The target is a bacterial tRNA-binding domain-containing protein, and the binder is an antibody Fv made of VH and VL chains.

Target sequence: MTTITYEEFERVNLRSGTIVKVEEFPRAKKPAFKVWADFGPEIGVLQTSAQVTVHYTPQFLIGRQIVGCVNLGEKNIAGFTSQFLLVGFADESGAICLITVDPKVPNGQKMH

Starting design: VH: EVQLVESGGGLVQPGGSLRLSCAASEFILSDYFMSWVRQAPGKGLEWVSVIARDGDTDYADSVKGRFTISRDNSKNTLYLQMNSLRAEDTGVYYCARFGGRGQAYWGQGTLVTVSS VL: DIQMTQSPSSLSASVGDRVTITCQASQDIFIELNWYQQKPGKAPKLLIFDASRLQTGVPSRFSASGSGTDFTFTISSLQPEDIATYYCHQDLDTSDTFGQGTRLEIK

The two are predicted to dock like this:
């Protein structure tokens, strides 16, 4: 197992955020929602395409605190620009289960 | 389990027509992008056509103007209408659903032979 | 259209050998790349998705890596049942383009 330094770990910019808007994304080839999350006053609201349609509805997603990686650069998916990676784990069926923070924290907190 | 079953292949003369069908089970076909992929004998996989969730379609240049992808949502069935067939269209035709997160489903294929 | 250039086109190796196949995309596809195995008379079988993730039930001797335009597929110790043709496949856009395939044989 290859080890990393603490500096290497810190280069991955993982932040707490809250989902503020969700839309259907029928043009996405892989089933996905358009998701907007508030990462606090320094980062702001960022958008992404997220393949979280199996376990979640837009109603369940809005207001949820999540973790996002904000420094992977921008990617365009079917004409929609993704600005962060909404992180989670795959369950036994391969469906994404989101990470949340309990108890809640301010948006924009860096994971350490 | 998700299943895709192709039918309608056979022997046809050059210039002829054939309609392929793909019956889908265990999912709603219109919730996904659906594709046709073909393979000539001893050759690689070649994408043929796609239909998006909203019904928009696209085609490989080699078949554009001759092939038409469509679906009947009431029958949960995908179609490929093949007109003006040529010898180079000979091959096994697969319908496929390419999804994220390790979900890729293929039928077993149906053979189309275009020969005099 | 996104073009996928796969190499080599054919490969002969001995049981136990490490086998490497590469695939290059004509434009940045991030990690939207899959690897398929196809045996004669059968539909392709998904082995690896999202550039590096192993499909359920696929042996751990299969692995892959890459992002952007350059991708690598590896069999760490070739087994007789691995005789097949292997394809890379991009699924970023609406056209499902495949590499030309690599036919793998045992010496």
């Amino acid at each position: 197992m290859t080890t990393i330094t603490y500096e290497e770990f810190e280069r991955v910019n993982l932040r707490s955020g809250t989902i503020v808007k969700v839309e259907e994304f029928p043009r996405a080839k892989k089933p996905a929602f358009k998701v907007w999350a508030d990462f606090g006053p320094e980062i702001g609201v960022l958008q992404t395409s997220a393949q979280v349609t199996v376990h979640y509805t837009p109603q369940f997603l809005i207001g949820r605190q999540i973790v996002g990686c904000v420094n992977l650069g921008e990617k365009n998916i079917a004409g929609f620009t993704s600005q962060f990676l909404l992180v989670g784990f795959a369950d036994e069926s391969g469906a994404i289960c989101l990470i949340t923070v309990d108890p809640k924290v301010p948006n924009g907190q860096k994971m350490h | 389990e998700v299943q895709l079953v192709e039918s309608g292949g056979g022997l046809v003369q050059p210039g002829g027509s054939l309609r392929l069908s793909c019956a889908a089970s265990e999912f709603i076909l219109s919730d996904y992008f659906m594709s046709w992929v073909r393979q000539a004998p001893g050759k690689g996989l070649e994408w043929v056509s796609v239909i998006a969730r909203d019904g928009d379609t696209d085609y490989a240049d080699s078949v554009k103007g001759r092939f038409t992808i469509s679906r009947d949502n009431s029958k949960n069935t995908l179609y490929l209408q093949m007109n003006s067939l040529r010898a180079e269209d000979t091959g096994v035709y697969y319908c496929a659903r390419f999804g994220g997160r390790g979900q890729a489903y293929w039928g077993q294929g149906t053979l189309v032979t275009v020969s005099s | 259209d996104i073009q996928m250039t796969q190499s080599p086109s054919s490969l002969s190796a001995s049981v136990g050998d490490r086998v490497t196949i590469t695939c290059q995309a004509s434009q940045d596809i991030f990690i939207e790349l899959n690897w398929y195995q196809q045996k004669p008379g059968k539909a392709p079988k998904l082995l690896i998705f999202d550039a590096s993730r192993l499909q359920t039930g696929v042996p751990s001797r299969f692995s892959a890596s890459g992002s952007g335009t350059d991708f690598t597929f590896t069999i760490s110790s070739l087994q007789p049942e691995d005789i097949a043709t292997y394809y890379c496949h991009q699924d970023l856009d609406t056209s499902d383009t495949f590499g030309q395939g690599t036919r793998l044989e045992i010496k």

The site centers on a positively charged target loop, F25 to P31, which includes R27, K29 and K30. Also at the site are Q51, V54, K75, I77 and a stretch beginning at A90. Numbering runs sequentially along each chain; binder residues are marked VH or VL, and unmarked residues belong to the target. Binding has not been measured, and every structure and outcome here is a computed prediction.

## Trial 1: VH 101

What does VH R101L do to the starting design, where this CDR-H3 arginine rests against target G94?

The design ranks far higher, and the substitution is kept. The leucine lies against Q51 and I96. The arginine had no salt bridge here, so a nonpolar side chain probably suits the patch better, while also removing positive charge near a basic site.

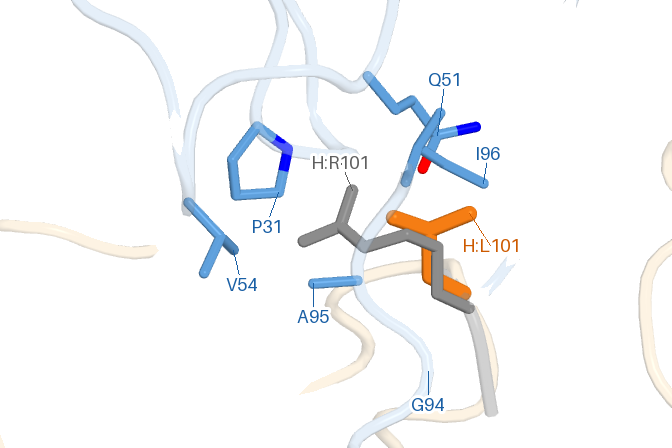
VH R101L beside target Q51, G94 and I96, with the old side chain gray, the new one orange and target residues blue. Dashes in these pictures mark polar contacts in a single prediction; the text follows the consensus of the predictions, so the two can differ.

## Trial 2: VH 33

In CDR-H1, VH F33 covers target R27, A28 and K29. How does VH F33V fare?

Predicted binding is much weaker, so the phenylalanine stays. Valine reaches only K29. CDR-H2 rearranges its contacts, with VH D56 meeting R27 but VH D54 losing its salt bridge to that residue. In this setting, nothing seems to make up for the missing ring.

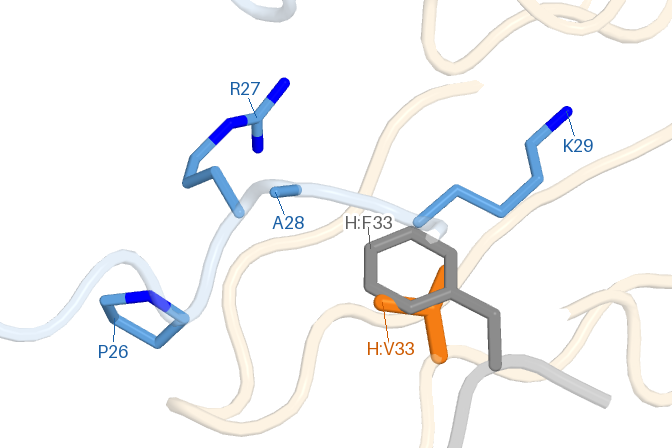
VH F33V with target P26, R27, A28 and K29.

## Trial 3: VH 52, VL 94 and VL 95

VH A52 grazes target R27, VL T94 grazes K29, and VL S95 has no lasting contact. What follows from VH A52M with VL T94D/S95A?

The set is predicted to be helpful and becomes the best design so far. All three new residues make only glancing contact, VH M52 with R27 and the VL pair with K29, so the contacts do not explain the gain. Extra negative charge near the basic loop may contribute, but no single substitution can be credited.

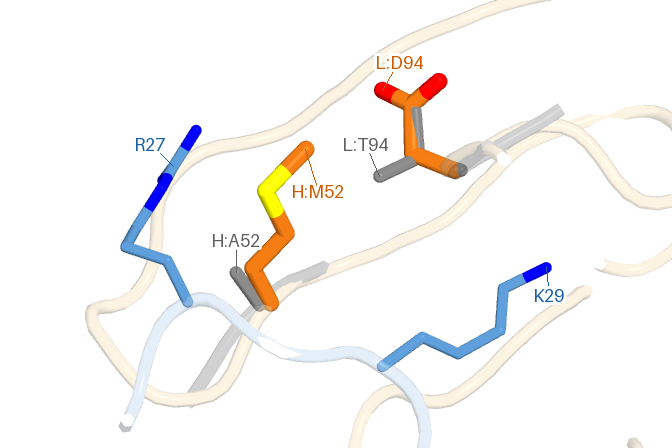
VL T94D and VH A52M with target R27 and K29.

## Trial 4: VH 33

VH F33 still spans target R27 to K29. What does VH F33V do now that VH M52 and the new CDR-L3 residues are present?

It is predicted to be harmless, but brings no gain and is not kept. Valine again touches only K29, and VH D54 again loses its salt bridge. This time, however, VH M52 settles against R27, which suggests that methionine can take over some of the ring's work.

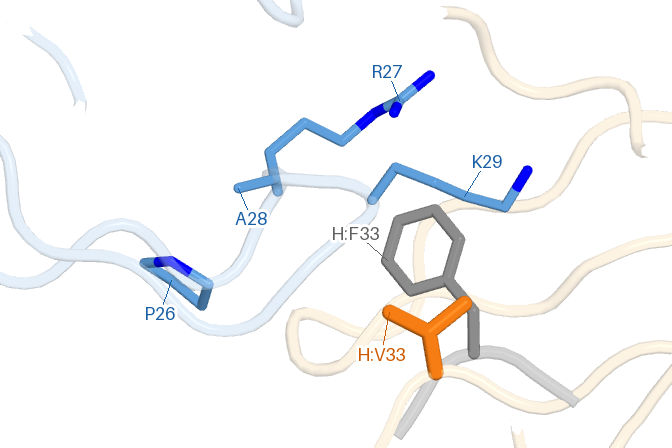
VH F33V against the target loop from P26 to K29.

## Trial 5: VH 33 and VL 30

What happens when VH F33V is paired with VL F30R, replacing both the ring on target R27 to K29 and a CDR-L1 ring resting on K75?

The design is predicted to bind better, and both substitutions are carried forward. The pose shifts, VH V33 sits on K29, and VH M52 lies along both R27 and K29. Since valine alone made no difference, VL R30 appears to tip the balance. It only brushes I77, so it may act through the changed pose.

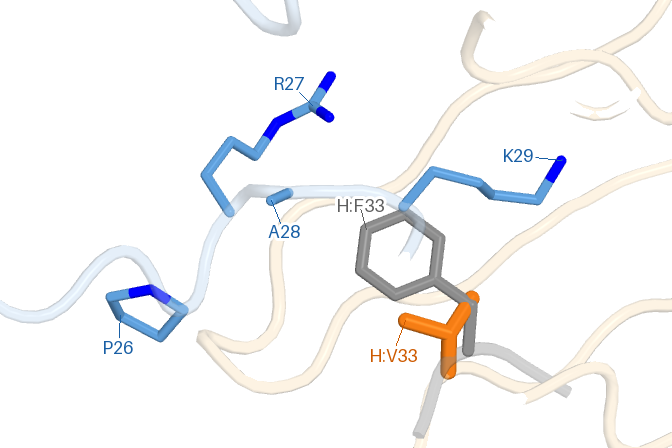
VH F33V beside target P26, R27, A28 and K29.

## Trial 6: VL 53 and VL 96

VL R53 hydrogen-bonds to the backbone of target D91 and E92 and leans on G94, while VL D96 forms a salt bridge with K29. What is the effect of VL R53Q/D96Q?

The pair is predicted to be very harmful and is dropped. No reliable binding arrangement emerges, so there are no new contacts to read. Glutamine can hydrogen-bond but carries no charge, and losing either charged side chain, or both, could be responsible.

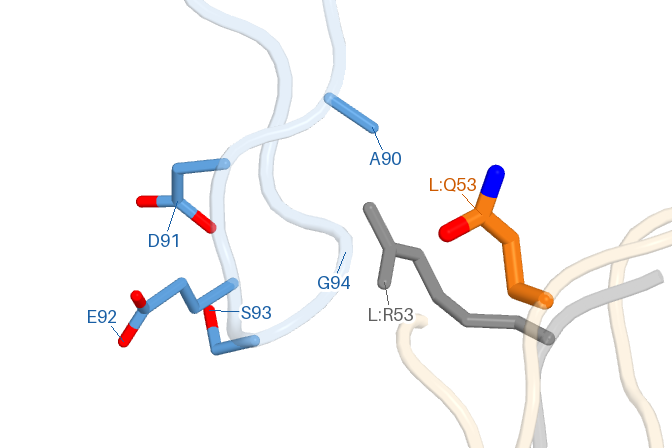
VL R53Q with the target stretch from A90 to G94.

## Trial 7: VH 54, VL 32 and VL 96

How does the design respond to VH D54R with VL E32D/D96S? VH D54 lies against target P26 and R27, VL E32 pairs with K30 and hydrogen-bonds to Q51, and VL D96 pairs with K29.

It ranks far lower and is set aside, with its placement on the target left uncertain. The substitutions put a positive charge by R27, shorten an acid that reaches K30 and remove an acid from K29. Any of these could spoil the match to the basic loop.

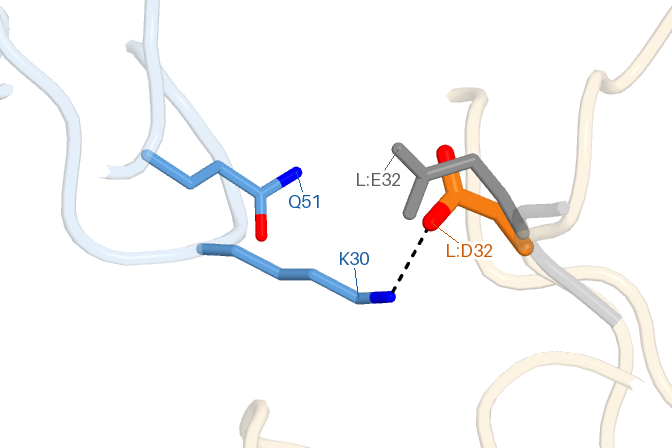
VL E32D with target K30 and Q51.

## Trial 8: VH 53, VH 101 and VL 28

VH R53 touches target P26 and hydrogen-bonds to the A28 backbone, VH L101 covers G94 and A95, and VL D28 has a backbone hydrogen bond with K75. What comes of VH R53Q/L101S with VL D28N?

Predicted binding is far weaker, and none is kept. The pose moves, VH Q53 only skims P26, and neither VH S101 nor VL N28 holds a steady contact. The loss plausibly reflects several parts of the interface loosening together.

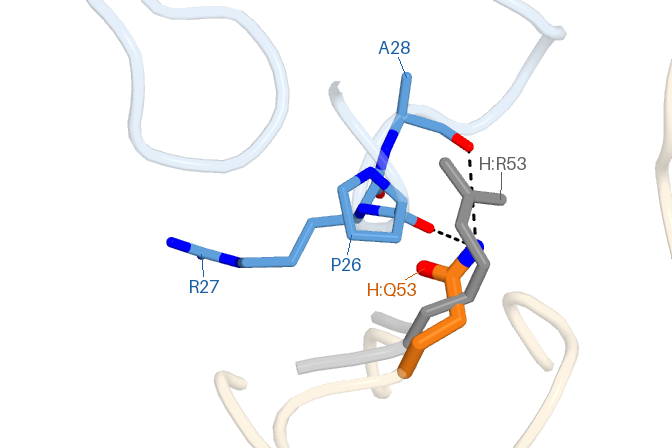
VH R53Q with target P26, R27 and A28, the old binder laid onto the new pose.

## Trial 9: VH 54, VL 95 and VL 96

What does VH D54E with VL A95D/D96E do? VH D54 contacts target P26 and R27, VL A95 makes a backbone hydrogen bond with K29, and VL D96 forms a salt bridge with that lysine.

The variant is predicted to bind much worse and is discarded. VL E96 keeps the salt bridge, but VL D95 loses touch with the target and VH E54 retains only P26. The binder has become more negative, so shape and backbone position seem to matter as well as charge.

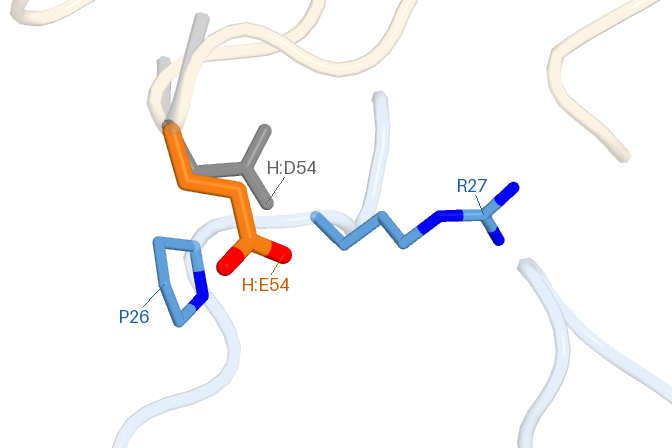
VH D54E with target P26 and R27.

## Trial 10: VL 32 and VL 53

VL E32 engages target K30 and Q51, and VL R53 engages D91, E92 and G94. Where does VL E32M/R53G land?

It ranks lower, leaving the best design so far unchanged. The methionine only brushes K30 and Q51, and the glycine has no stable contact. VL D50 picks up a salt bridge with K30, which may cushion the loss of polar contacts, though the cost cannot be divided between the substitutions.

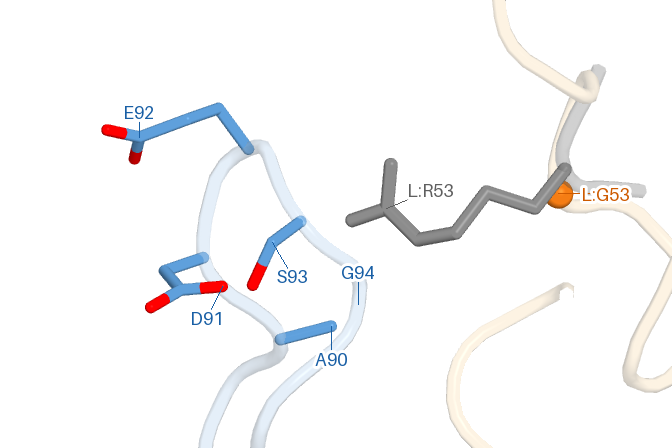
VL R53G beside target A90 to G94.

## Trial 11: VL 53

What about VL R53K alone, which replaces the arginine bonded to the backbone of target D91 and E92?

Predicted binding is about the same, and the arginine stays. Lysine makes only light contact with A90, D91 and G94, while VL D50 again pairs with K30. The arginine's hydrogen bonds therefore look dispensable, perhaps because a positive charge remains near the acidic target residues or because the new salt bridge compensates.

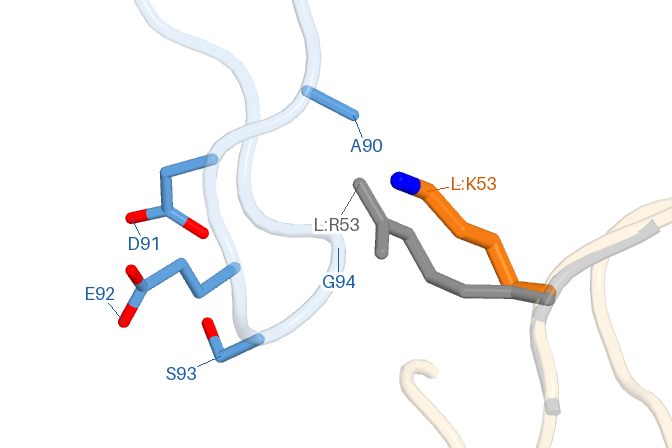
VL R53K with target A90, D91, E92, S93 and G94.

## Trial 12: VH 33

VH V33 touches target K29. What happens if VH V33F restores the original ring, with VL R30 now in place?

The reversal is predicted to be harmful, so valine remains. The ring regains R27 and A28, and VH D54 recovers its salt bridge, but VH M52 loses its hold on R27 and K29. Phenylalanine and methionine appear to compete for the same surface, and with VL R30 present the methionine arrangement is favored.

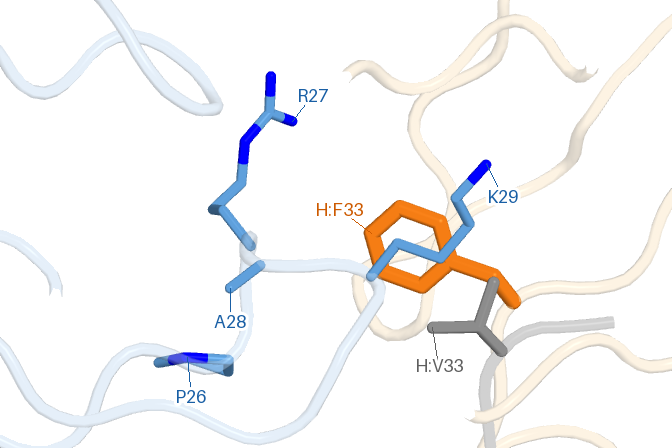
VH V33F with the target loop from P26 to K29.

## Trial 13: VH 52

VH M52 lies along target R27 and K29. What is the result of returning it to alanine with VH M52A?

The design ranks far lower, and methionine is retained. Alanine still touches R27 but not K29, and VL D94 loses its backbone hydrogen bond with K29. Methionine probably fills the space beside VH V33, against the hydrocarbon stems of the basic side chains. This echoes trial 2, where valine with alanine also fared poorly.

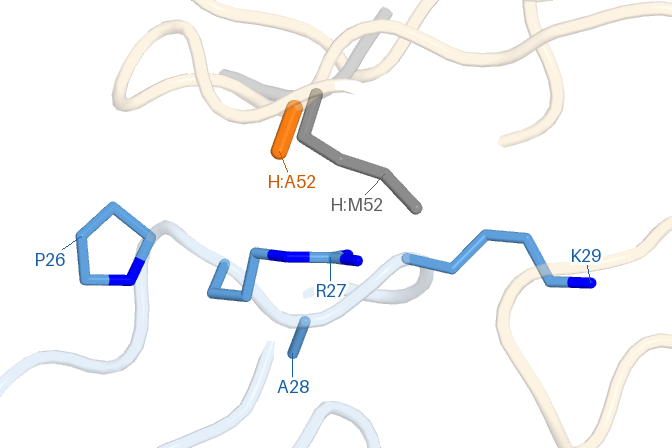
VH M52A with target P26, R27, A28 and K29.

## Trial 14: VH 33 and VH 99

How does VH V33W/G99D fare, replacing the valine on target K29 and a CDR-H3 glycine that grazes P31?

It is predicted to bind far worse and is not adopted. Tryptophan contacts A28 and K29 and hydrogen-bonds to the backbone of R27 and A28, but VH M52 loses its contacts, as it did beside phenylalanine. VH D99 merely skims K30 and P31. Crowding out the methionine may explain the drop, though losing glycine's flexibility could also matter.

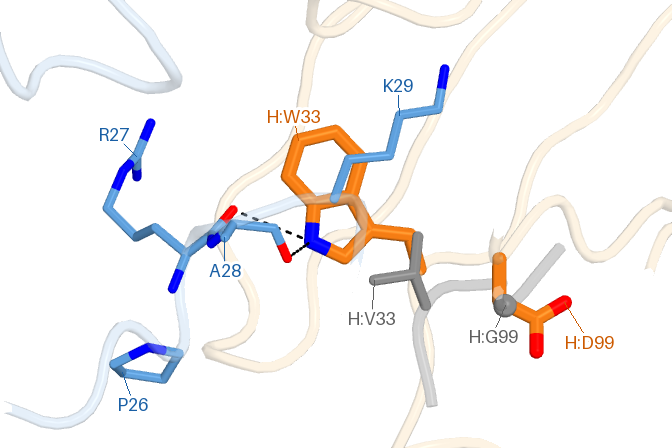
VH V33W/G99D with target P26 to K29.

## Trial 15: VH 52 and VH 54

VH M52 contacts target R27 and K29, and VH D54 contacts P26 and R27. What does VH M52R/D54G bring?

Predicted binding is much weaker, and the pair is rejected. The arginine hydrogen-bonds to the R27 backbone but brings like charges close together and gives up K29. The glycine scarcely reaches P26, and VL D94 loses its hydrogen bond with K29. Repulsion and lost packing are both likely contributors.

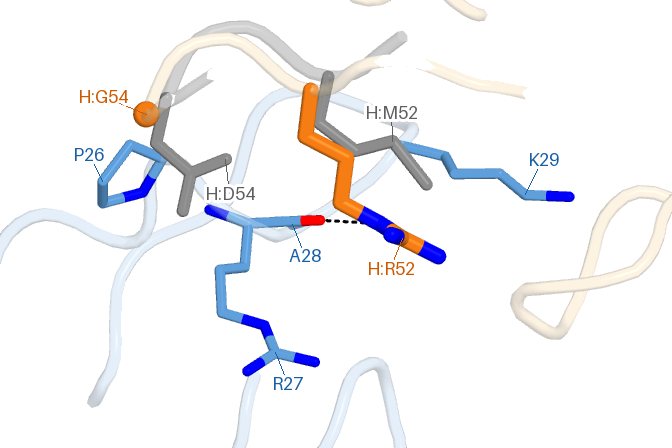
VH M52R/D54G with target P26, R27, A28 and K29.

## What the target wants

The best design overall comes from trial 5 and carries VH F33V/A52M/R101L and VL F30R/T94D/S95A. It ranks far higher than the start, and its interface is predicted with confidence.

Final design: VH: EVQLVESGGGLVQPGGSLRLSCAASEFILSDYVMSWVRQAPGKGLEWVSVIMRDGDTDYADSVKGRFTISRDNSKNTLYLQMNSLRAEDTGVYYCARFGGLGQAYWGQGTLVTVSS VL: DIQMTQSPSSLSASVGDRVTITCQASQDIRIELNWYQQKPGKAPKLLIFDASRLQTGVPSRFSASGSGTDFTFTISSLQPEDIATYYCHQDLDDADTFGQGTRLEIK

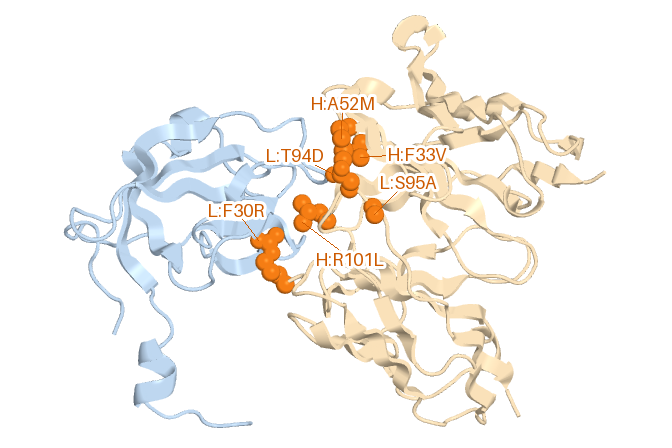
The whole final complex, with the target pale blue, the binder pale orange and side chains that differ from the start as orange spheres.

The predictions favor acids placed around the target's basic loop: VH D56 and VL D94 at R27, VL D96 at K29, and VL E32 and VL D91 at K30. Backbone hydrogen bonds link VL D93, D94 and A95 with K29, and VH R53 with A28. Every variant that changed VH D54, VL E32 or VL D96 ranked lower, although none of these positions was tested alone.

Nonpolar contact has the most direct support. The predictions favor leucine at VH 101, by target G94 and A95, and methionine at VH 52, along R27 and K29. With that methionine and VL R30 in place, a small valine suits VH 33. VL 53, facing target D91 and E92, accepts arginine or lysine.

The predictions argue against small side chains at both VH 33 and VH 52, and against an aromatic ring at VH 33 in the final setting. Combined substitutions also caution against new positive charge beside R27, removing the acids that meet K29 and K30, and adding or lengthening acids without regard to fit.